# Nanobody design against a Rhodospirillaceae sulfurtransferase

The target is a sulfurtransferase from a Rhodospirillaceae bacterium.

Target sequence: MKSIAPAAALKLITAKTAMMIDVREADEYDYENIPGSLLQSLSFFDAELFPDLKDKTLIIMCKAGMRSAAVIKQLEEVGYSDIYNLEGGIVAWEEAKFETEGKKYEALDYQI

Starting nanobody, numbered sequentially along the chain: EVQLVESGGGLVQAGGSLRLSCVASGITISDTSLAWYRQPPGNERDWVATISRVSTFYADSVKGRFTVSRDNAKNTLYLQMNSLEPEDTATYYCWDYREEIWGQGTLVTVSS

This is the structural model for those sequences.
């Protein structure tokens, strides 16, 4: 299974040469997510119903890397090969001080 | 408090069958994705199977022999293991992807 560090992933998504897929639950995504990421929760994931993105570079992410690994294993079985696990998930992304968005920042604005 | 408790491990001859149970408390298993992992003696934990709300999927080494399932009324995850081989000898763990917790494990020993 291939993986990618947050800094390298940021370069690819900023250049629009990779798509980031968030496999966490909707409430986790709504609270805090990586800008531009697409939600495809593991709990509802079915590789037969997943959009055909075999011509794209995919970065799959979750909180810390385990849910994304489970999704990647399914996608590899149906022919995905240009697919990466985000090392350390959104936790590592935040530790690198990279941008996130969501209701987390609305709660801070509530006090102003 | 969230807890996962595995049981049903033991000694079994090659070609035999065994059913493992993982009883959850503090979570509702129908609302999350769950997995079985195994740790052979002296090795790292290897993924075995995942069950989501809508699908199941398996490591290649266990496909056709193992079946993951859940009983929502008992809040219990199962692993039915058939056609057991000595290479299946390991401590088996259940995992909750949302809370990111492990059970204590149950030992399965397959003799030739």
């Amino acid at each position: 299974m291939k993986s990618i560090a947050p800094a390298a992933a940021l370069k690819l998504i900023t250049a629009k040469t990779a798509m980031m897929i968030d496999v966490r639950e909707a409430d986790e995504y709504d609270y805090e997510n990586i800008p531009g990421s697409l939600l495809q929760s593991l709990s509802f994931f079915d590789a037969e119903l997943f959009p055909d993105l075999k011509d794209k570079t995919l970065i799959i992410m979750c909180k810390a890397g385990m849910r994304s690994a489970a999704v990647i294993k399914q996608l590899e079985e149906v022919g995905y090969s240009d697919i990466y696990n985000l090392e350390g998930g959104i936790v590592a992304w935040e530790e690198a001080k990279f941008e996130t968005e969501g209701k987390k920042y609305e709660a801070l604005d509530y006090q102003i | 408090e969230v807890q996962l408790v595995e049981s049903g491990g033991g000694l079994v001859q090659a070609g035999g069958s065994l059913r493992l149970s993982c009883v959850a408390s503090g979570i509702t298993i129908s609302d999350t994705s769950l997995a079985w992992y195994r740790q052979p003696p002296g090795n790292e934990r290897d993924w075995v199977a995942t069950i989501s709300r809508v699908s199941t999927f398996y490591a290649d080494s266990v496909k056709g022999r193992f079946t993951v399932s859940r009983d929502n009324a008992k809040n219990t995850l199962y692993l039915q293991m058939n056609s057991l081989e000595p290479e299946d000898t390991a401590t088996y763990y259940c995992w909750d992807y949302r809370e990111e917790i492990w059970g204590q494990g149950t030992l399965v020993t397959v003799s030739s």

Nothing here is measured in a lab: the structures are predicted, and each effect is judged from the modelled interface.

## CDR2 at the target's Phe45

Round 1 mutates the binder's Ser55 to Asn. The serine hydrogen bonds to the backbone of the target's Phe45, in a loop. Predicted affinity rises, and this becomes the best design so far. Asn55 keeps the bond, and over in CDR3, Glu100 comes into contact with the target's Lys63. The longer amide may reach the loop backbone more comfortably, though the local contacts do not explain the gain.

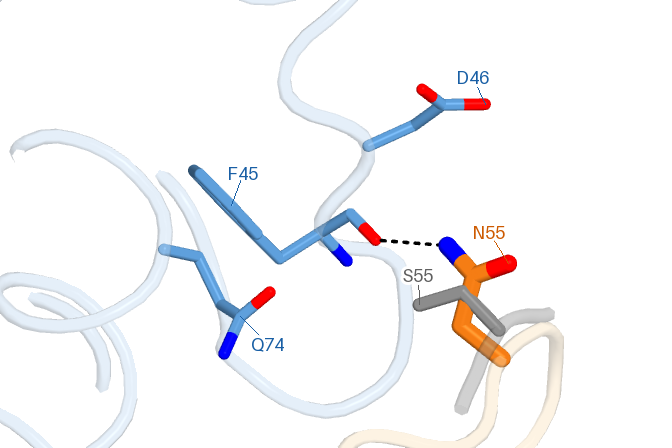
Ser55 to Asn near the target's Phe45, Asp46 and Gln74, with the old side chain gray, the new one orange and target residues blue. Here and below, any dashes link polar atoms that lie close in one sampled model; the description keeps to bonds found in a majority of the models.

## CDR3 at the target's Met66

Round 2 takes the design carrying Asn55 and changes Trp95 to Asp, replacing a CDR3 ring that lies against the target's helical Met66. The mutation is predicted to be very harmful, and the model cannot place the binder with confidence. A small charged group is probably a poor substitute for the broad nonpolar face that covers the methionine.

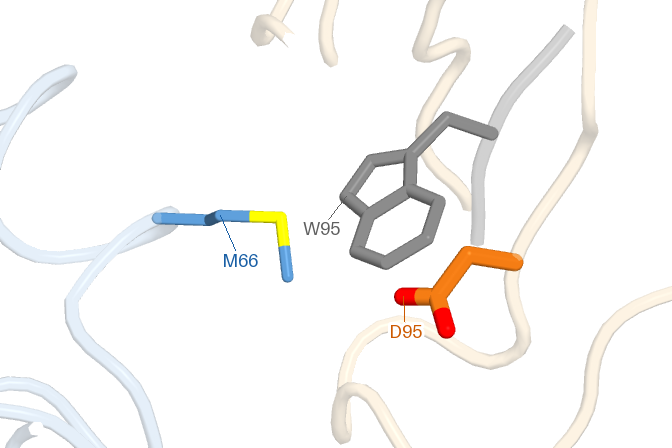
Trp95 to Asp, shown with the target's Met66.

In round 3, the binder's Tyr97 to Phe removes the hydroxyl from a ring that touches the target's Leu42, Met66 and Arg67. The variant ranks far worse and has no dependable bound structure. The hydroxyl therefore seems to matter, although no hydrogen bond is identified for it and the contacts leave its role unexplained.

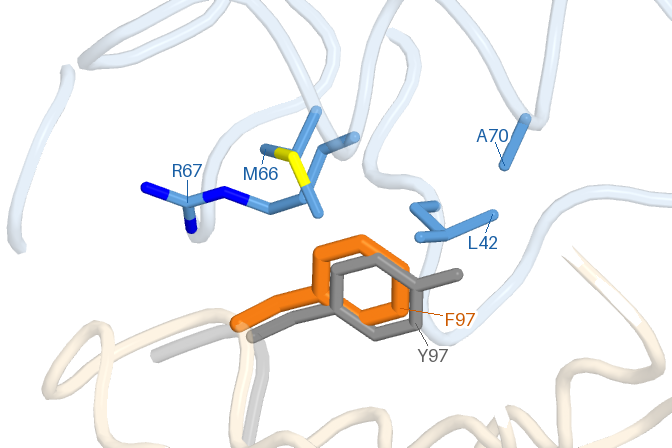
Tyr97 to Phe among the target's Leu42, Met66, Arg67 and Ala70.

Round 4 tries Tyr97 to Pro at the same spot against the target's Leu42, Met66 and Arg67. Predicted affinity falls sharply, and the binder's position becomes uncertain. Proline lacks both the reach and the polar tip of tyrosine, and it may also force the CDR3 backbone into another shape.

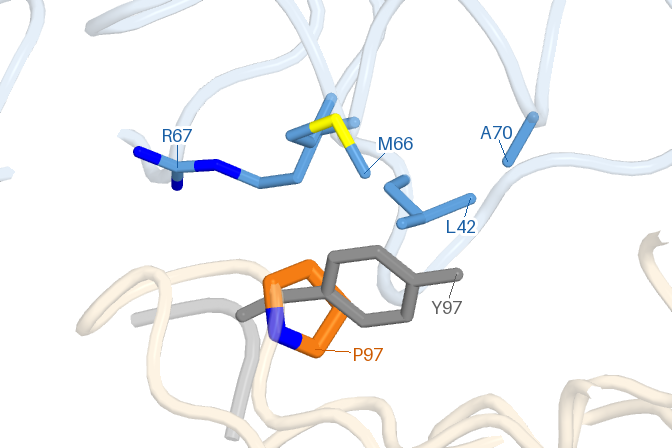
Tyr97 to Pro, with the target's Leu42, Met66, Arg67 and Ala70.

## CDR2 at the target's Ser43 and Phe44

Round 5 changes the binder's Arg53 to Tyr. The arginine rests on the target's Ser43 and Phe44, and its backbone hydrogen bonds to that of Ser43. This variant ranks worse and is set aside. Tyr53 keeps the same partners and the backbone bond, so the contacts offer no clear cause. A rigid ring may fit against Phe44 less well than the flexible carbon stem of arginine.

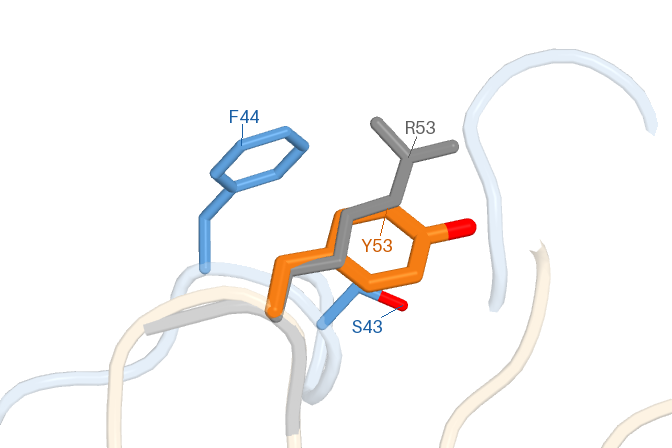
Arg53 to Tyr beside the target's Ser43 and Phe44.

## CDR3 at the target's Lys63

Round 6 shortens the binder's Glu100 to Asp. In the best design so far, the glutamate lies against the target's Lys63 and forms a salt bridge with it. The mutation is computed to be strongly unfavorable, and no reliable complex emerges. Since the charge is unchanged, reach or a shift in CDR3 shape is the likelier cause.

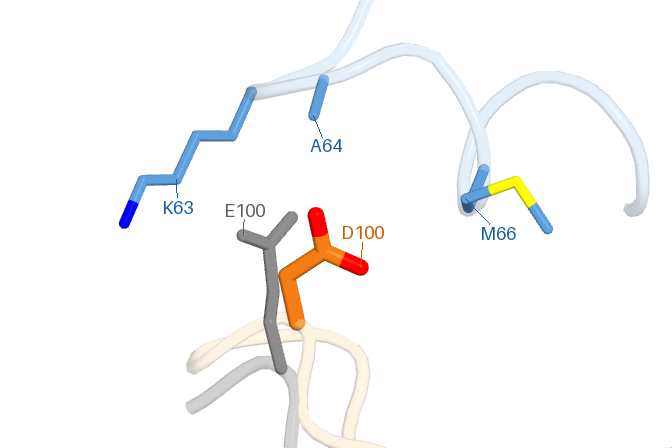
Glu100 to Asp near the target's Lys63, Ala64 and Met66.

## The target's Leu42 to Phe44 segment and the nearby helix

Round 7 makes Arg53 to Ser in the binder's CDR2, where the arginine covers the target's Ser43 and Phe44 and pairs with the Ser43 backbone. It ranks far worse, with no trustworthy placement on the target. Serine could in principle make the same backbone bond, so the loss suggests that a side chain long enough to cover Phe44 is needed too.

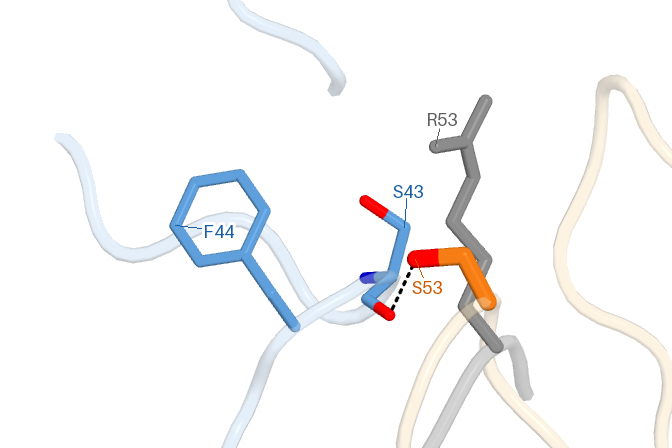
Arg53 to Ser, shown with the target's Ser43 and Phe44.

Round 8 tests Tyr97 to Met, exchanging the CDR3 ring that meets the target's Leu42, Met66 and Arg67 for a flexible chain. This is predicted to be very harmful, and the model settles on no clear arrangement. Methionine is long and nonpolar, but it has neither the flat face nor the hydroxyl that this site appears to prefer.

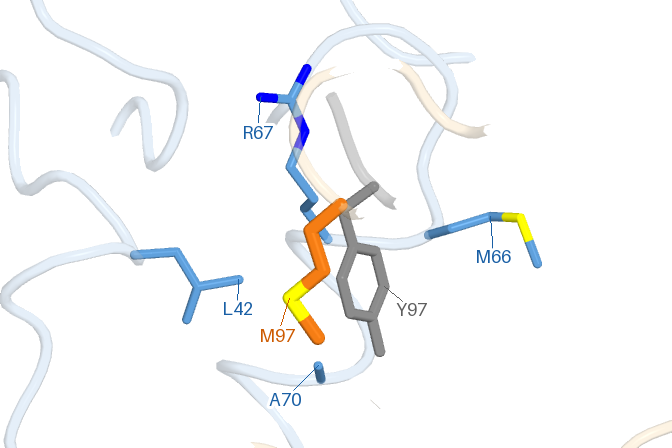
Tyr97 to Met amid the target's Leu42, Met66, Arg67 and Ala70.

## CDR1 at the target's Leu42

In round 9, Ser33 to Thr adds a methyl group to a CDR1 residue that touches the target's Leu42. Predicted affinity falls steeply, and the binder can no longer be docked reliably. Threonine keeps the hydroxyl, so the likely problem is its branch, which may crowd a tight spot or disturb the binder's local backbone.

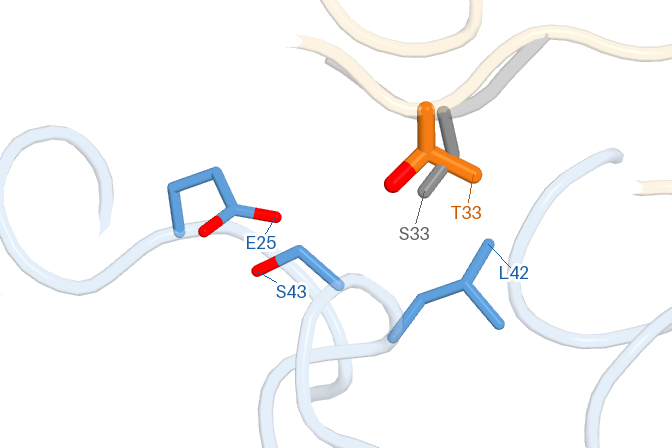
Ser33 to Thr near the target's Glu25, Leu42 and Ser43.

Round 10 changes the binder's Ser33 to Tyr, at the same contact with the target's Leu42. The result is computed to be highly unfavorable, again without a credible bound structure. Both replacements retain a hydroxyl and add bulk, which suggests that there is little room beyond a serine here.

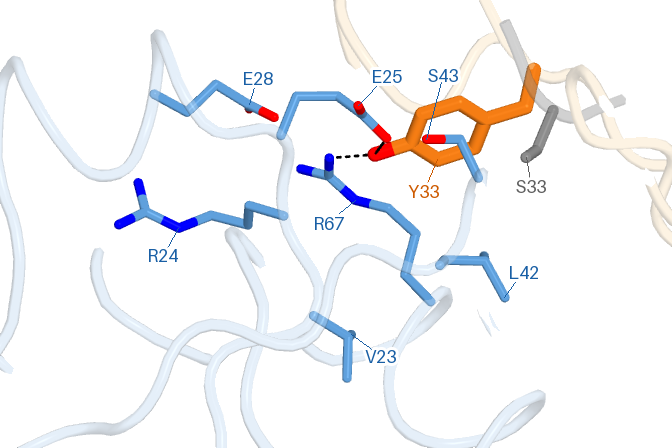
Ser33 to Tyr, with the target's Val23, Arg24, Glu25, Glu28, Leu42, Ser43 and Arg67.

## CDR3 at the target's Asp27, Glu28 and Arg67

Round 11 mutates the binder's Arg98 to Trp. The arginine forms salt bridges with the target's helical Asp27 and Glu28 and also leans on Glu28. The variant ranks far worse, and its binding geometry is unresolved. Tryptophan is bulky and neutral, so it probably leaves this acidic patch without a charged partner.

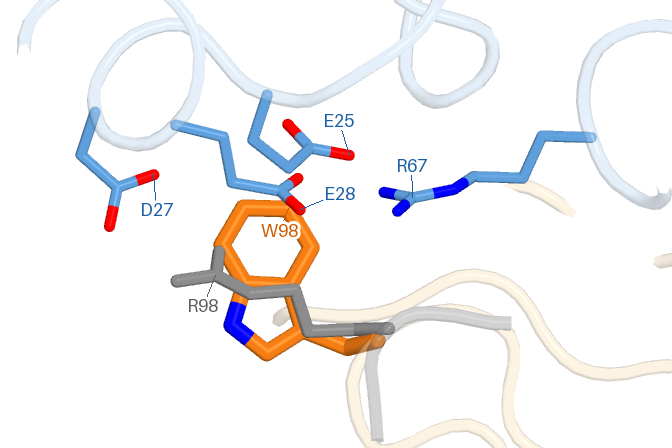
Arg98 to Trp, laid onto the earlier design's pose, near the target's Glu25, Asp27, Glu28 and Arg67.

Round 12 makes Tyr97 to Ile, where the binder's ring sits against the target's Leu42, Met66 and Arg67. Predicted affinity falls a long way, and the model is unsure where the binder belongs. Like Phe, Pro and Met, isoleucine offers a nonpolar side chain with no hydroxyl. Together these variants suggest that the site depends on the full shape and polar tip of tyrosine.

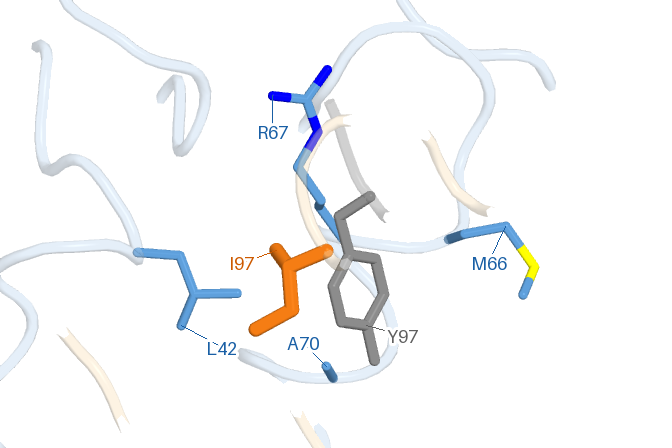
Tyr97 to Ile among the target's Leu42, Met66, Arg67 and Ala70.

## CDR2 along the target's Leu42 to Phe45 loop

Round 13 changes the binder's Ser52 to Asn, in the design whose only mutation is still Asn55. The serine touches the target's Ser43 and hydrogen bonds to its backbone. The mutation is predicted to be helpful, and the design with Asn52 and Asn55 becomes the best so far. Asn52 still touches Ser43 but now bonds to the backbone at Leu42 and Phe45, while the binder's Phe57 gains a contact with Phe45. An amide can both donate and accept hydrogen bonds, which probably lets it hold separate points of the loop at once.

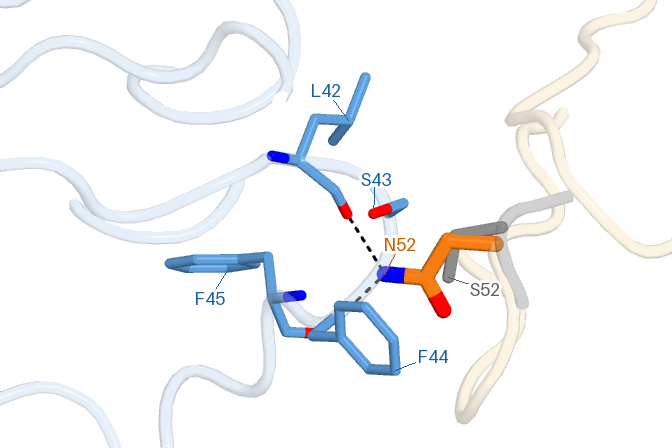
Ser52 to Asn beside the target's Leu42, Ser43, Phe44 and Phe45.

Round 14 builds on that design with Arg53 to Asn, at the binder residue that lies over the target's Ser43 and Phe44 and bonds backbone to backbone with Ser43. It ranks worse and is dropped. Asn53 keeps the backbone bond and still meets Phe44, but no longer packs against Ser43. A short polar side chain likely covers this partly aromatic surface less well.

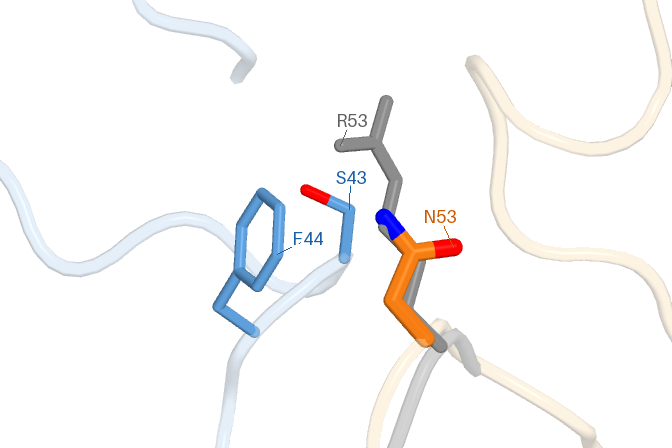
Arg53 to Asn, with the target's Ser43 and Phe44.

Round 15 tries Arg53 to Leu, again replacing the binder's arginine with its backbone bond to the target's Ser43 and its packing on Ser43 and Phe44. Predicted affinity rises, and Leu53 joins Asn52 and Asn55 in the best design so far. Leucine keeps all these contacts, so the reason has to be inferred from chemistry. It offers Phe44 a compact nonpolar surface without the charge of arginine, whereas Ser and Asn are short and polar and Tyr may be too bulky or stiff.

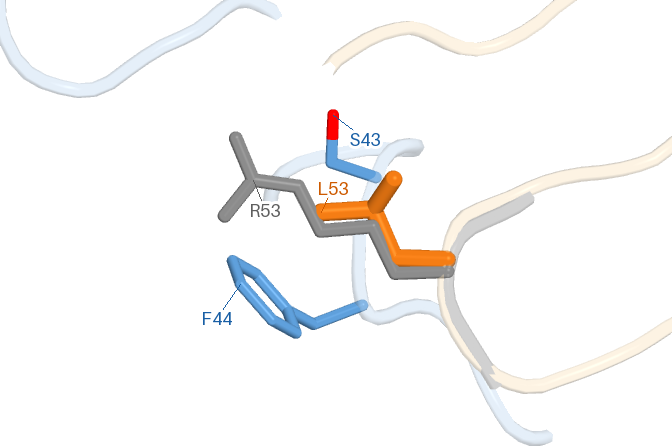
Arg53 to Leu beside the target's Ser43 and Phe44.

Round 16 mutates the binder's Asn52 to Met. The asparagine hydrogen bonds to the target's backbone at Leu42 and Phe45 and touches Ser43. The change is computed to be unfavorable, so Asn52 stays. Met52 lies against the target's Leu42, Ser43 and Gln74, but the bonds to the loop backbone are gone. The binder's Ser33 gains a hydrogen bond to Ser43, while Phe57 parts from the target's Phe45 and Arg98 from its Glu25. The added packing apparently cannot make up for these losses.

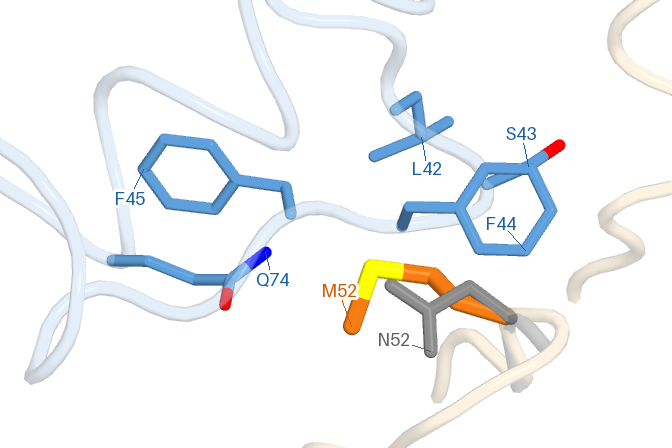
Asn52 to Met near the target's Leu42, Ser43, Phe44, Phe45 and Gln74.

## What this target wants from a binder

The best design overall carries Ser52 to Asn, Arg53 to Leu and Ser55 to Asn, all in CDR2. It ranks far better than the start, and its interface is predicted with confidence.

Final sequence: EVQLVESGGGLVQAGGSLRLSCVASGITISDTSLAWYRQPPGNERDWVATINLVNTFYADSVKGRFTVSRDNAKNTLYLQMNSLEPEDTATYYCWDYREEIWGQGTLVTVSS

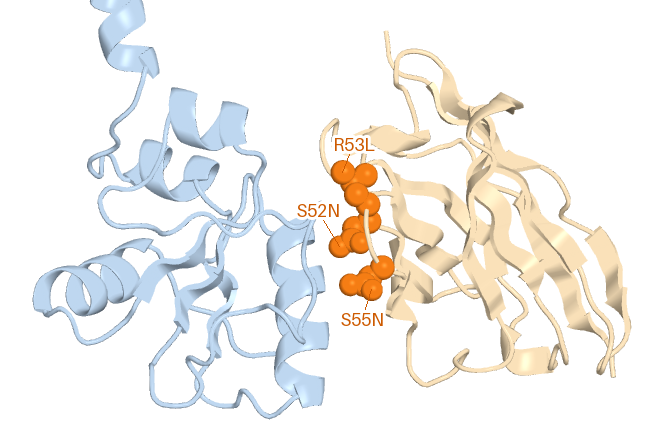
The whole final complex, with the target pale blue, the binder pale orange and the side chains that differ from the start as orange spheres.

Along the target's Leu42 to Phe45 loop, the predictions favor amides at binder positions 52 and 55 to hydrogen bond with the backbone. Between them they favor a medium-sized aliphatic residue, Leu53, against Phe44. Met at 52 and Ser, Asn or Tyr at 53 all lower predicted affinity. Position 33, against the target's Leu42, appears to need a side chain as small as serine.

In CDR3, the predictions favor keeping Trp95 on the target's Met66, Tyr97 against its Leu42, Met66, Arg67 and Ala70, and the positive Arg98 facing its Asp27 and Glu28. They also favor Glu over Asp at 100, although the contact with the target's Lys63 is not seen in the final model.

Other binder contacts are untested: Tyr37 and Trp102 on the target's Met66, Trp47 on Lys73, Val54 on Phe44, and Phe57 on Phe45 and Gln74. The same goes for the binder's own Lys63, which forms a salt bridge with the target's Glu77, and its Asp60, whose like charge sits close to that glutamate.

The changes to avoid, by these predictions, are added bulk at 33, an acid at 95, loss of the charge at 98 and nonpolar substitutes for Tyr97. Even mutations as conservative as Tyr97 to Phe, Ser33 to Thr and Glu100 to Asp are predicted to be very harmful.